An arginine on a loop of the target lies where two helices of the starting binder meet it, offering a positive charge at its tip and a long stem for other side chains to lean on. The target is an SseB protein N-terminal domain-containing protein from Comamonadaceae, possibly one domain of it, and the binder is a 70-residue minibinder. All structures here are models, and every effect on binding is predicted from them rather than measured.

Target sequence: MSSDILTALESKLQSAQQGQCSAPELFEEMLASQIIVLLDKPIAEDGRWDPTARPLTLNSPNGFAVMALFTMHEKAAPWVQQAPAHVHALFVDFAWIVRGLAPQVGLVINPGDALGLELQPETAQKLAVAARNLPTA

Starting binder: MSAAGYTIIPDNEPVRREIDRLMREARRTEDPEERRRLFREIRRLLEENPGLGMLQQFLDALEEEYRRRQ

Structure prediction before any mutation:
């Protein structure tokens, strides 16, 4: 439910859409965030992504494949209805996701939602470089 | 705003099964050259089928694990 309280990432997405947050600021928040991926197999017994489980992937109208990611379960629910095998939601580090993306694959956060954002494959690869260079706290 | 324009990429089950078969073969083989060939083929199939969505770090970790198991 995205009713009353936005996550930190959702707040940055909203601010960016209003012209009140720069792209670097948004990307910095994304790289610090956990995000939901929908998988087509159950989460492994140790709570990790089963390597054989496939994330929900979509054709972008912009001509490339995107991995679908969600800021909260409410944003994912309509997609589970359309792709019921992908009912298995897992929170993962966004930085970890982007480091592992194939070069031709982009990302879409909250596809079809007002707080959505699509990243082209080239942009996702730039974030992968940034993710590898993140300072440790 | 809407889901308009995004469509679900079909599972492509035959390719998925072939990748699973190649992974099982790569786990069983004791020949390092054959193992490298098998993982190269897996990467090729994933590149040609982006809807299968496997993350590269999974492949790298599996290949390294299988290499060390000899």
């Amino acid at each position: 439910m995205s009713s009353d309280i936005l996550t930190a990432l959702e707040s940055k997405l909203q601010s960016a859409q209003q012209g009140q947050c720069s792209a670097p600021e948004l990307f910095e928040e994304m790289l610090a965030s956990q995000i939901i991926v929908l998988l087509d197999k159950p989460i492994a017994e140790d709570g990790r992504w089963d390597p054989t489980a496939r994330p929900l992937t979509l054709n972008s109208p912009n001509g490339f494949a995107v991995m679908a990611l969600f800021t909260m379960h409410e944003k994912a629910a309509p997609w589970v209805q359309q792709a019921p095998a992908h009912v298995h939601a897992l929170f993962v580090d966004f930085a970890w996701i982007v480091r592992g993306l194939a070069p031709q694959v982009g990302l879409v956060i909250n596809p079809g939602d007002a707080l959505g954002l699509e990243l082209q494959p080239e942009t996702a690869q730039k974030l992968a470089v940034a993710a590898r260079n993140l300072p440790t706290a | 705003m809407s889901a308009a324009g995004y469509t679900i990429i079909p599972d492509n089950e035959p390719v998925r099964r072939e990748i699973d078969r190649l992974m099982r073969e790569a786990r069983r083989t004791e020949d390092p050259e054959e193992r490298r060939r098998l993982f190269r083929e897996i990467r090729r199939l994933l590149e040609e089928n982006p809807g299968l969505g496997m993350l590269q770090q999974f492949l790298d970790a599996l290949e390294e694990e299988y290499r060390r198991r000899q």

That arginine is target Arg54. The binder's N-terminal loop runs along the target strand from Thr57 to Ser60, while its third helix lies over target Trp49, Pro51, Trp96 and Gly100. Each variant is built from and compared with the reference, the best design so far.

## Variant 1: Gln56 to Leu

Binder Gln56, in the third helix, rests against target Gly100 and shares a backbone hydrogen bond with it. Predicted binding is about the same with leucine, so the reference stays. The new side chain leans on target Ala102, and the hydrogen bond, which needs no particular side chain, survives.

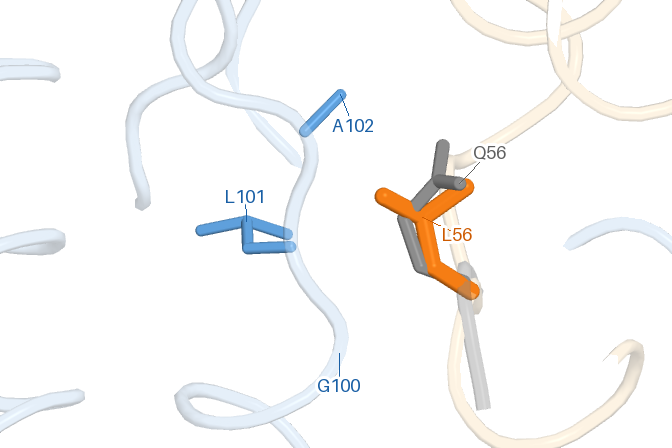
Gln56 to Leu near target Gly100, Leu101 and Ala102, with the old side chain gray, the new one orange and target residues blue. Each close-up shows one of several predicted models, with close polar atoms joined by dashes; the text follows the consensus of the predictions, so the two can differ.

## Variant 2: Ile9 to Gln, Leu52 to Phe

Binder Ile9 pairs its backbone with target Thr57 and also contacts Leu58, Asn59 and Ala65; binder Leu52 lies against target Arg54. The calculation disfavors this variant. Phe52 keeps leucine's contacts, while Gln9 hydrogen-bonds to target Asn59 but loses Ala65 and the backbone pairing. Branched, nonpolar isoleucine may suit the strand better, though neither substitution is isolated.

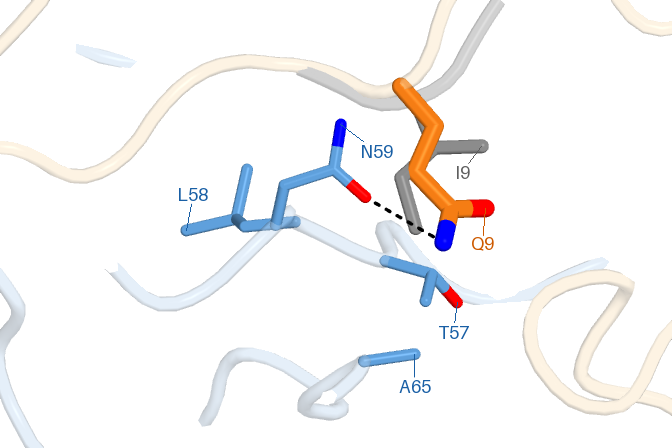
Ile9 to Gln beside target Thr57, Leu58, Asn59 and Ala65.

## Variant 3: Arg16 to Ile, Met54 to Trp

Binder Arg16, in the first helix, forms a salt bridge with target Asp40 and a hydrogen bond to the Thr52 backbone, close to the positive Lys41 and Arg54. Binder Met54 only grazes target Pro51. The pair is predicted to bind worse. Trp54 spreads over target Trp49, Arg54 and Pro55, but Ile16 can make neither polar bond, which may outweigh the added contact.

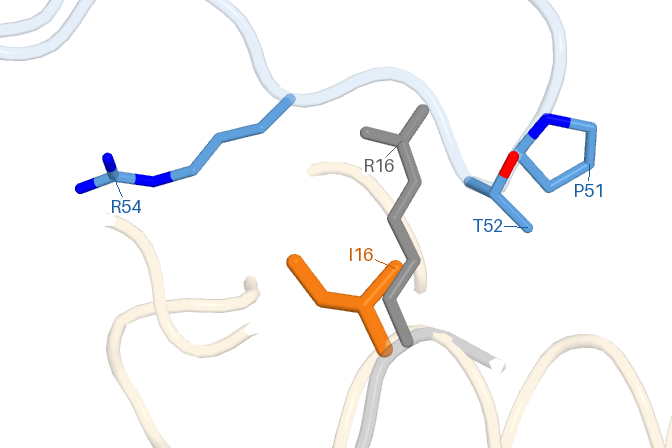
Arg16 to Ile near target Pro51, Thr52 and Arg54, with the old binder laid onto the new pose.

## Variant 4: Leu46 to Tyr, Gln57 to Glu

Binder Leu46 brushes target Gln104, and binder Gln57 lies on target Trp96, hydrogen-bonding to its backbone and that of Gly100. This is a poorer predicted binder. Tyr46 only skims target Arg54, and Glu57 only skims Trp96 and Arg99. A carboxylate cannot donate hydrogen bonds to backbone carbonyls, a plausible part of the cost.

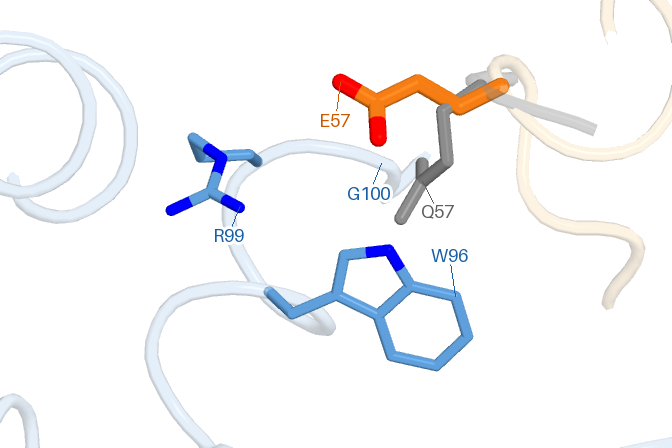
Gln57 to Glu with target Trp96, Arg99 and Gly100.

## Variant 5: Ser2 to His, Gln57 to Val

Binder Ser2 has no lasting contact with the target, whereas Gln57 bonds to the target backbone at Trp96 and Gly100. By the score, the variant is inferior. His2 hardly reaches target Gln82. Val57 touches Trp96 and Gly100 without the hydrogen bonds, and its short, branched side chain may be a poor fit for a helix.

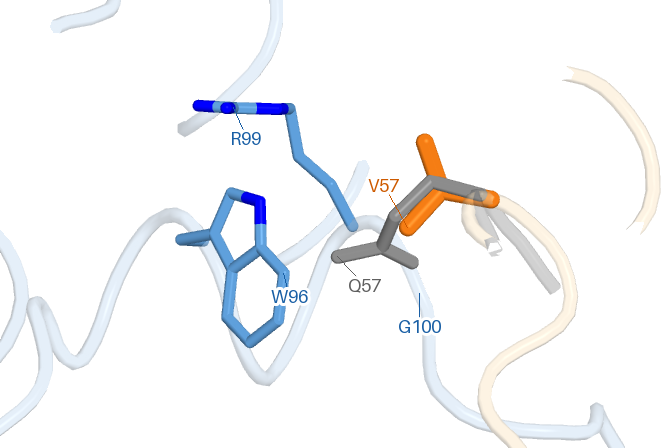
Gln57 to Val with target Trp96, Arg99 and Gly100.

## Variant 6: Ser2 to Gln

Binder Ser2, free of the target, now changes alone. The calculation shows no real preference, and the reference is unchanged. Gln2 also finds no steady partner, suggesting that this position sits outside the interface.

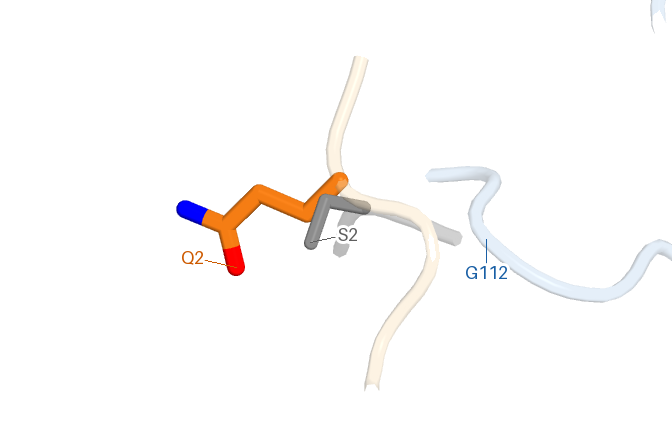
Ser2 to Gln, shown with target Gly112.

## Variant 7: Met54 to Tyr

Binder Met54 makes only glancing contact with target Pro51. With tyrosine, the design is expected to be a stronger binder, and it becomes the reference. The ring lies against target Trp49, Pro51, Ala53, Arg54 and Pro55, and Tyr54 hydrogen-bonds to the Pro51 backbone. A flat ring with a polar tip seems well matched to this proline-rich loop. Elsewhere, binder Asp11 gains a salt bridge with target Arg54, while binder Leu55 leaves target Trp49, Trp96 and Gly100.

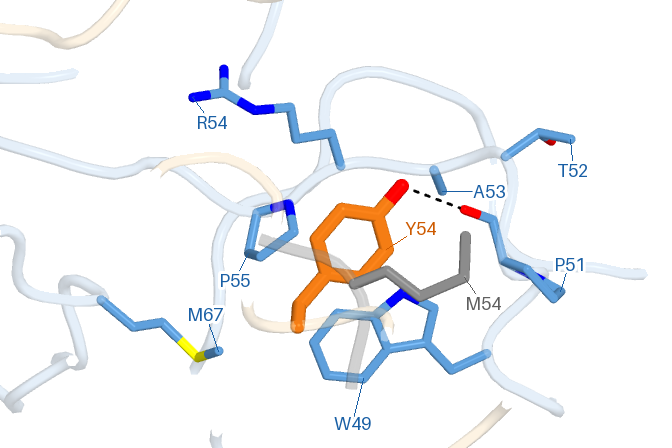
Met54 to Tyr among target Trp49, Pro51, Thr52, Ala53, Arg54, Pro55 and Met67.

## Variant 8: Ser2 to Arg, Arg16 to Glu

In the new reference, binder Ser2 grazes target Gln82, and Arg16 bonds to the target Thr52 backbone near Lys41. Predicted binding is far worse. Arg2 makes a backbone hydrogen bond with target Gly112, and Glu16 forms a salt bridge with target Arg54. However, binder Ile9 and Gly51 lose their backbone bonds to Arg54, so the new charge pair may disturb a more useful arrangement.

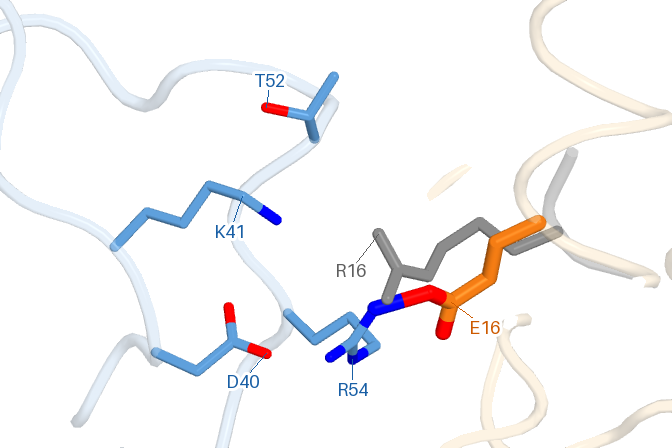
Arg16 to Glu among target Asp40, Lys41, Thr52 and Arg54.

## Variant 9: Arg16 to Lys, Pro50 to Gly

Binder Arg16 bonds to the target Thr52 backbone, and binder Pro50 rests on target Gln104. The result is expected to be a weaker binder. Lys16 pairs with target Asp40 but drops the Thr52 bond, and Gly50 scarcely touches target Val105. Positive charge alone may not replace arginine, or flexible glycine may loosen the start of the third helix.

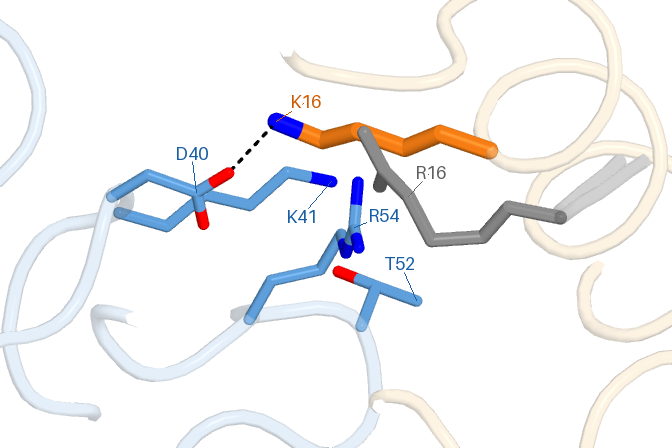
Arg16 to Lys among target Asp40, Lys41, Thr52 and Arg54.

## Variant 10: Leu52 to Trp

Binder Leu52 now has only slight contact with target Arg54. Tryptophan leaves the prediction essentially level and is not kept. Trp52 lies against Arg54 and bonds to it through the backbone, while binder Asp11 loses its salt bridge to the same arginine. Gains and losses may cancel.

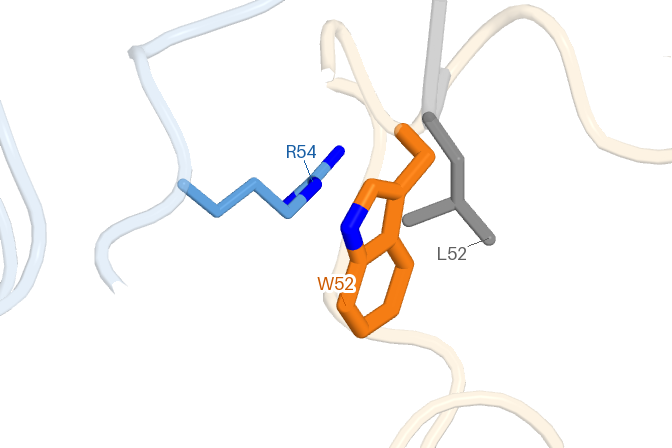
Leu52 to Trp beside target Arg54.

## Variant 11: Asp11 to Glu

Binder Asp11, in the N-terminal loop, forms a salt bridge with target Arg54 while sitting near the like-charged Asp40. The longer acid is disfavored by the calculation. Glu11 stays near Asp40 but loses Arg54, as does the backbone of binder Gly51. The cost may come from loosening contact with that arginine and getting nothing in return.

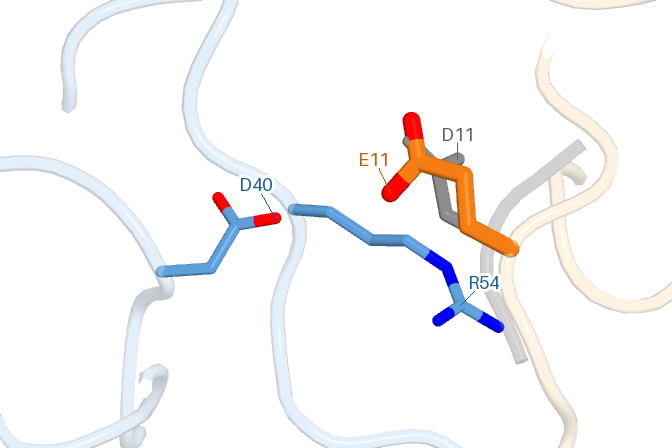
Asp11 to Glu with target Asp40 and Arg54.

## Variant 12: Gln56 to Leu, Gln57 to Pro

Binder Gln56 touches target Leu101 and Ala102; binder Gln57 touches target Trp96 and Gly100, with a backbone hydrogen bond to the latter. This is a much poorer predicted binder. Leu56 and Pro57 still meet the target, but that bond disappears, along with binder Tyr54's hold on target Pro51. Since Leu56 was neutral earlier, the likelier cause is proline, which lacks an amide hydrogen and distorts helices.

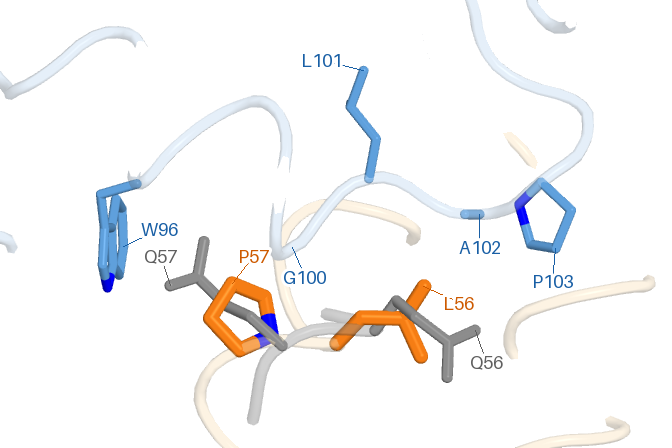
Gln57 to Pro and Gln56 to Leu beside target Trp96 and Gly100 to Pro103.

## Variant 13: Leu55 to Tyr

Binder Leu55 sits against target Pro51. The tyrosine variant is predicted to bind worse. Tyr55 only brushes target Pro51 and Thr52, and neighbouring binder Tyr54 no longer rests on Pro51. There may be too little room for another ring here.

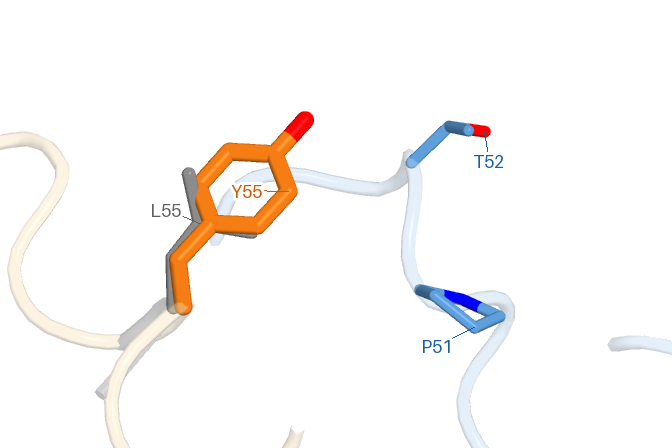
Leu55 to Tyr near target Pro51 and Thr52.

## Variant 14: Ile8 to Thr, Ile9 to Phe

Binder Ile8 nestles among target Leu56, Leu58, Trp79 and Gln82, while Ile9 pairs with the target strand at Thr57. The variant is far inferior by the score. Its placement on the target is too uncertain to read contacts from. Shrinking one nonpolar side chain and enlarging the next may unseat the loop.

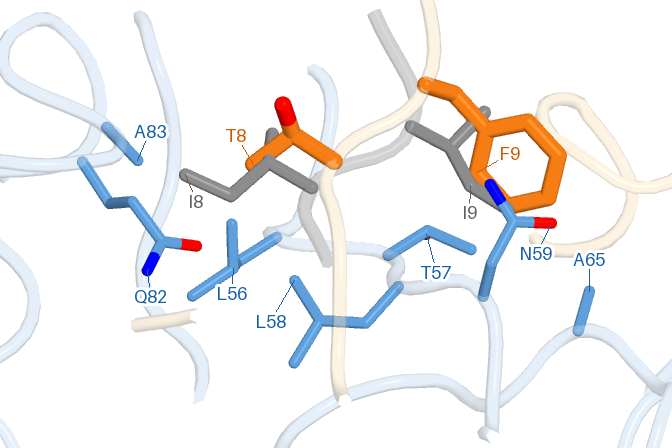
Ile9 to Phe and Ile8 to Thr with target Leu56 to Asn59, Ala65, Gln82 and Ala83.

## Variant 15: Asp11 to Lys, Phe58 to Leu

Binder Asp11 pairs with target Arg54, and binder Phe58 covers target Trp49 and Pro51. The calculation strongly disfavors the combination and yields no reliable binding geometry. Lysine could repel Arg54, and leucine removes an aromatic face, but their effects cannot be separated.

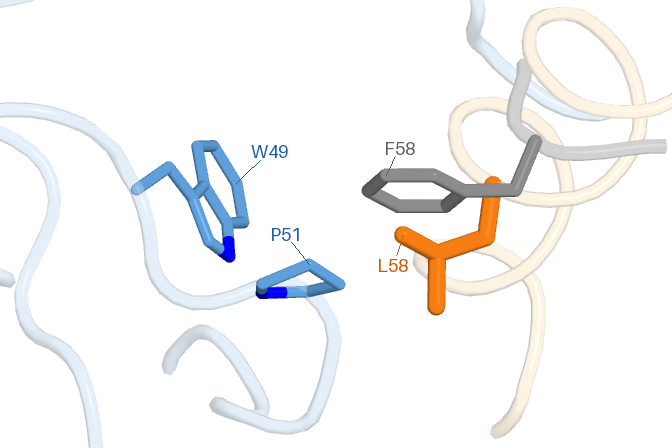
Phe58 to Leu beside target Trp49 and Pro51.

## Variant 16: Asp11 to Pro, Glu47 to Phe

Binder Asp11 has its salt bridge with target Arg54, and binder Glu47 bonds through its backbone to target Gln104. A weaker binder is expected from this pair. Phe47 keeps the backbone bond and adds nothing, while Pro11 touches Arg54 without a charge to pair with it. Removing these acids apparently brings no compensating contact.

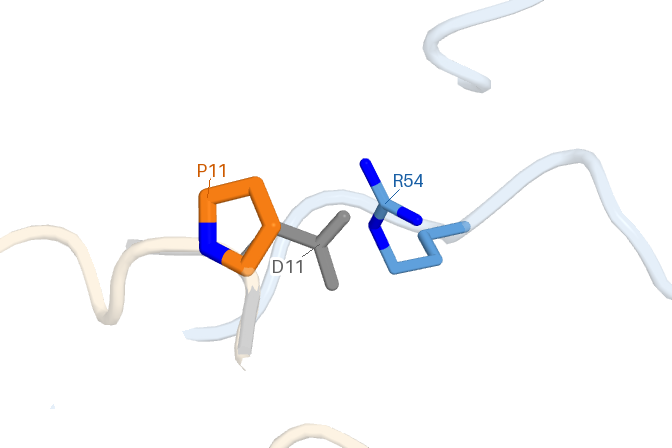
Asp11 to Pro beside target Arg54.

## Variant 17: Gly5 to Arg, Gln57 to Met

Binder Gly5 lightly touches target Asn59 and Pro61, and binder Gln57 lies on target Trp96 and Gly100. The variant is superior by the score and becomes the reference. Arg5 remains marginal, while Met57 keeps glutamine's contacts, including the backbone bond to Gly100, and reaches target Trp49. A long, flexible, nonpolar chain between tryptophans is the likelier source of the gain, although it is not tested alone.

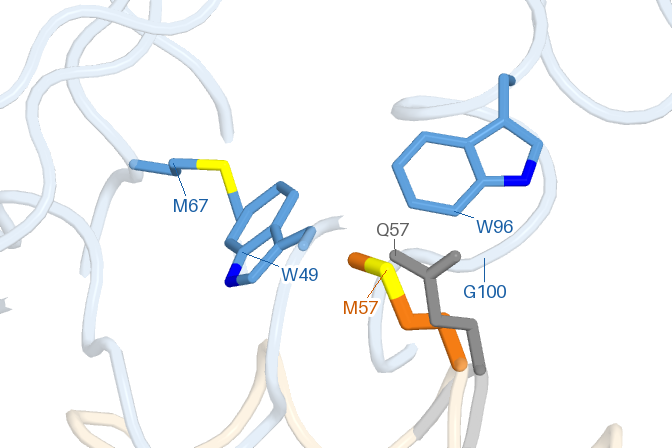
Gln57 to Met among target Trp49, Met67, Trp96 and Gly100.

## Variant 18: Arg16 to Ser

In this reference, binder Arg16 shows only an unfavorable closeness to target Lys41. Serine is predicted to bind far worse. Ser16 does not engage the target, and binder Tyr54 slips off target Pro51, although binder Met57 and Phe58 gain contacts. These changes do not explain so large a drop; arginine's reach toward target Asp40 and Thr52, seen in earlier models, may matter.

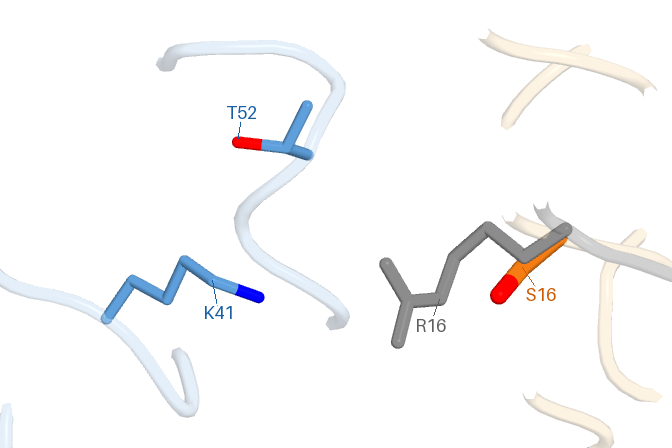
Arg16 to Ser with target Lys41 and Thr52.

## Variant 19: Asp11 to Glu, Leu52 to Trp

Binder Asp11 forms its salt bridge with target Arg54, which binder Leu52 only grazes. Together the substitutions give a better predicted binder, and both are kept. Glu11 gives up the salt bridge, Trp52 lies against Arg54, and binder Arg16 regains its bonds to target Asp40 and Thr52. Separately, on the previous reference, Glu11 was disfavored and Trp52 neutral. Tryptophan may take over the arginine as the acid withdraws, though Arg5 and Met57 could also influence the result.

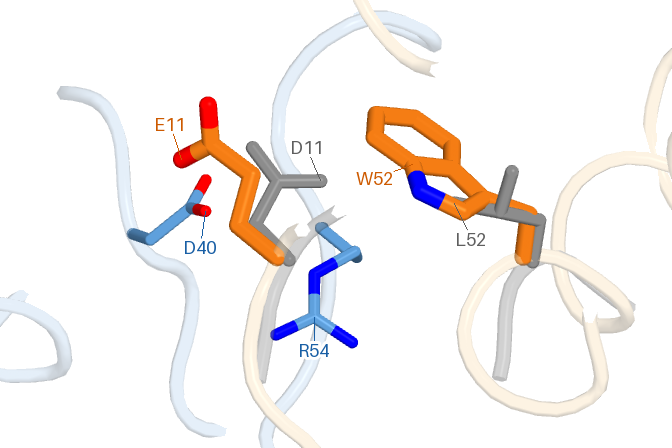
Asp11 to Glu and Leu52 to Trp with target Asp40 and Arg54.

## What the target wants

Variant 19 is the best design overall, carrying Arg5, Glu11, Trp52, Tyr54 and Met57. It is predicted to bind far better than the start, with a confidently modelled interface.

Final binder: MSAARYTIIPENEPVRREIDRLMREARRTEDPEERRRLFREIRRLLEENPGWGYLQMFLDALEEEYRRRQ

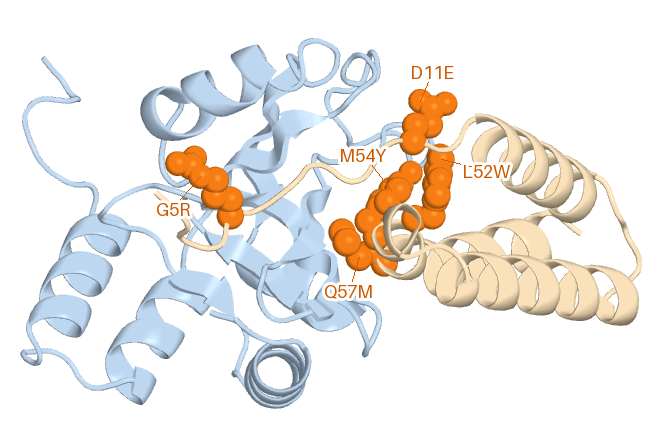
The final complex, with the target pale blue, the binder pale orange and side chains that differ from the start as orange spheres.

The predictions favor a binder loop that pairs with target Thr57 and Asn59, with branched, nonpolar side chains at binder positions 8 and 9. Binder Tyr6, never varied, contacts target Leu58, Pro61, Val66, Val108 and Pro111 and hydrogen-bonds to Glu118.

In the binder's third helix, they favor tyrosine at 54 against the target loop from Trp49 to Pro55, the clearest isolated gain, and leucine over tyrosine at 55. Methionine at 57 and phenylalanine at 58 cover the target's tryptophans, though their support comes from paired substitutions. Around target Arg54, the calculation prefers binder Arg16, which can reach target Asp40 and Thr52, and favors Trp52 and Glu11 only in combination.

Binder positions 2 and 56 tolerate the single substitutions tried. The predictions argue against replacing Arg16, crowding Tyr54, disturbing the isoleucines or putting proline at 57, and they suggest that a new salt bridge is worth little if it displaces backbone hydrogen bonds.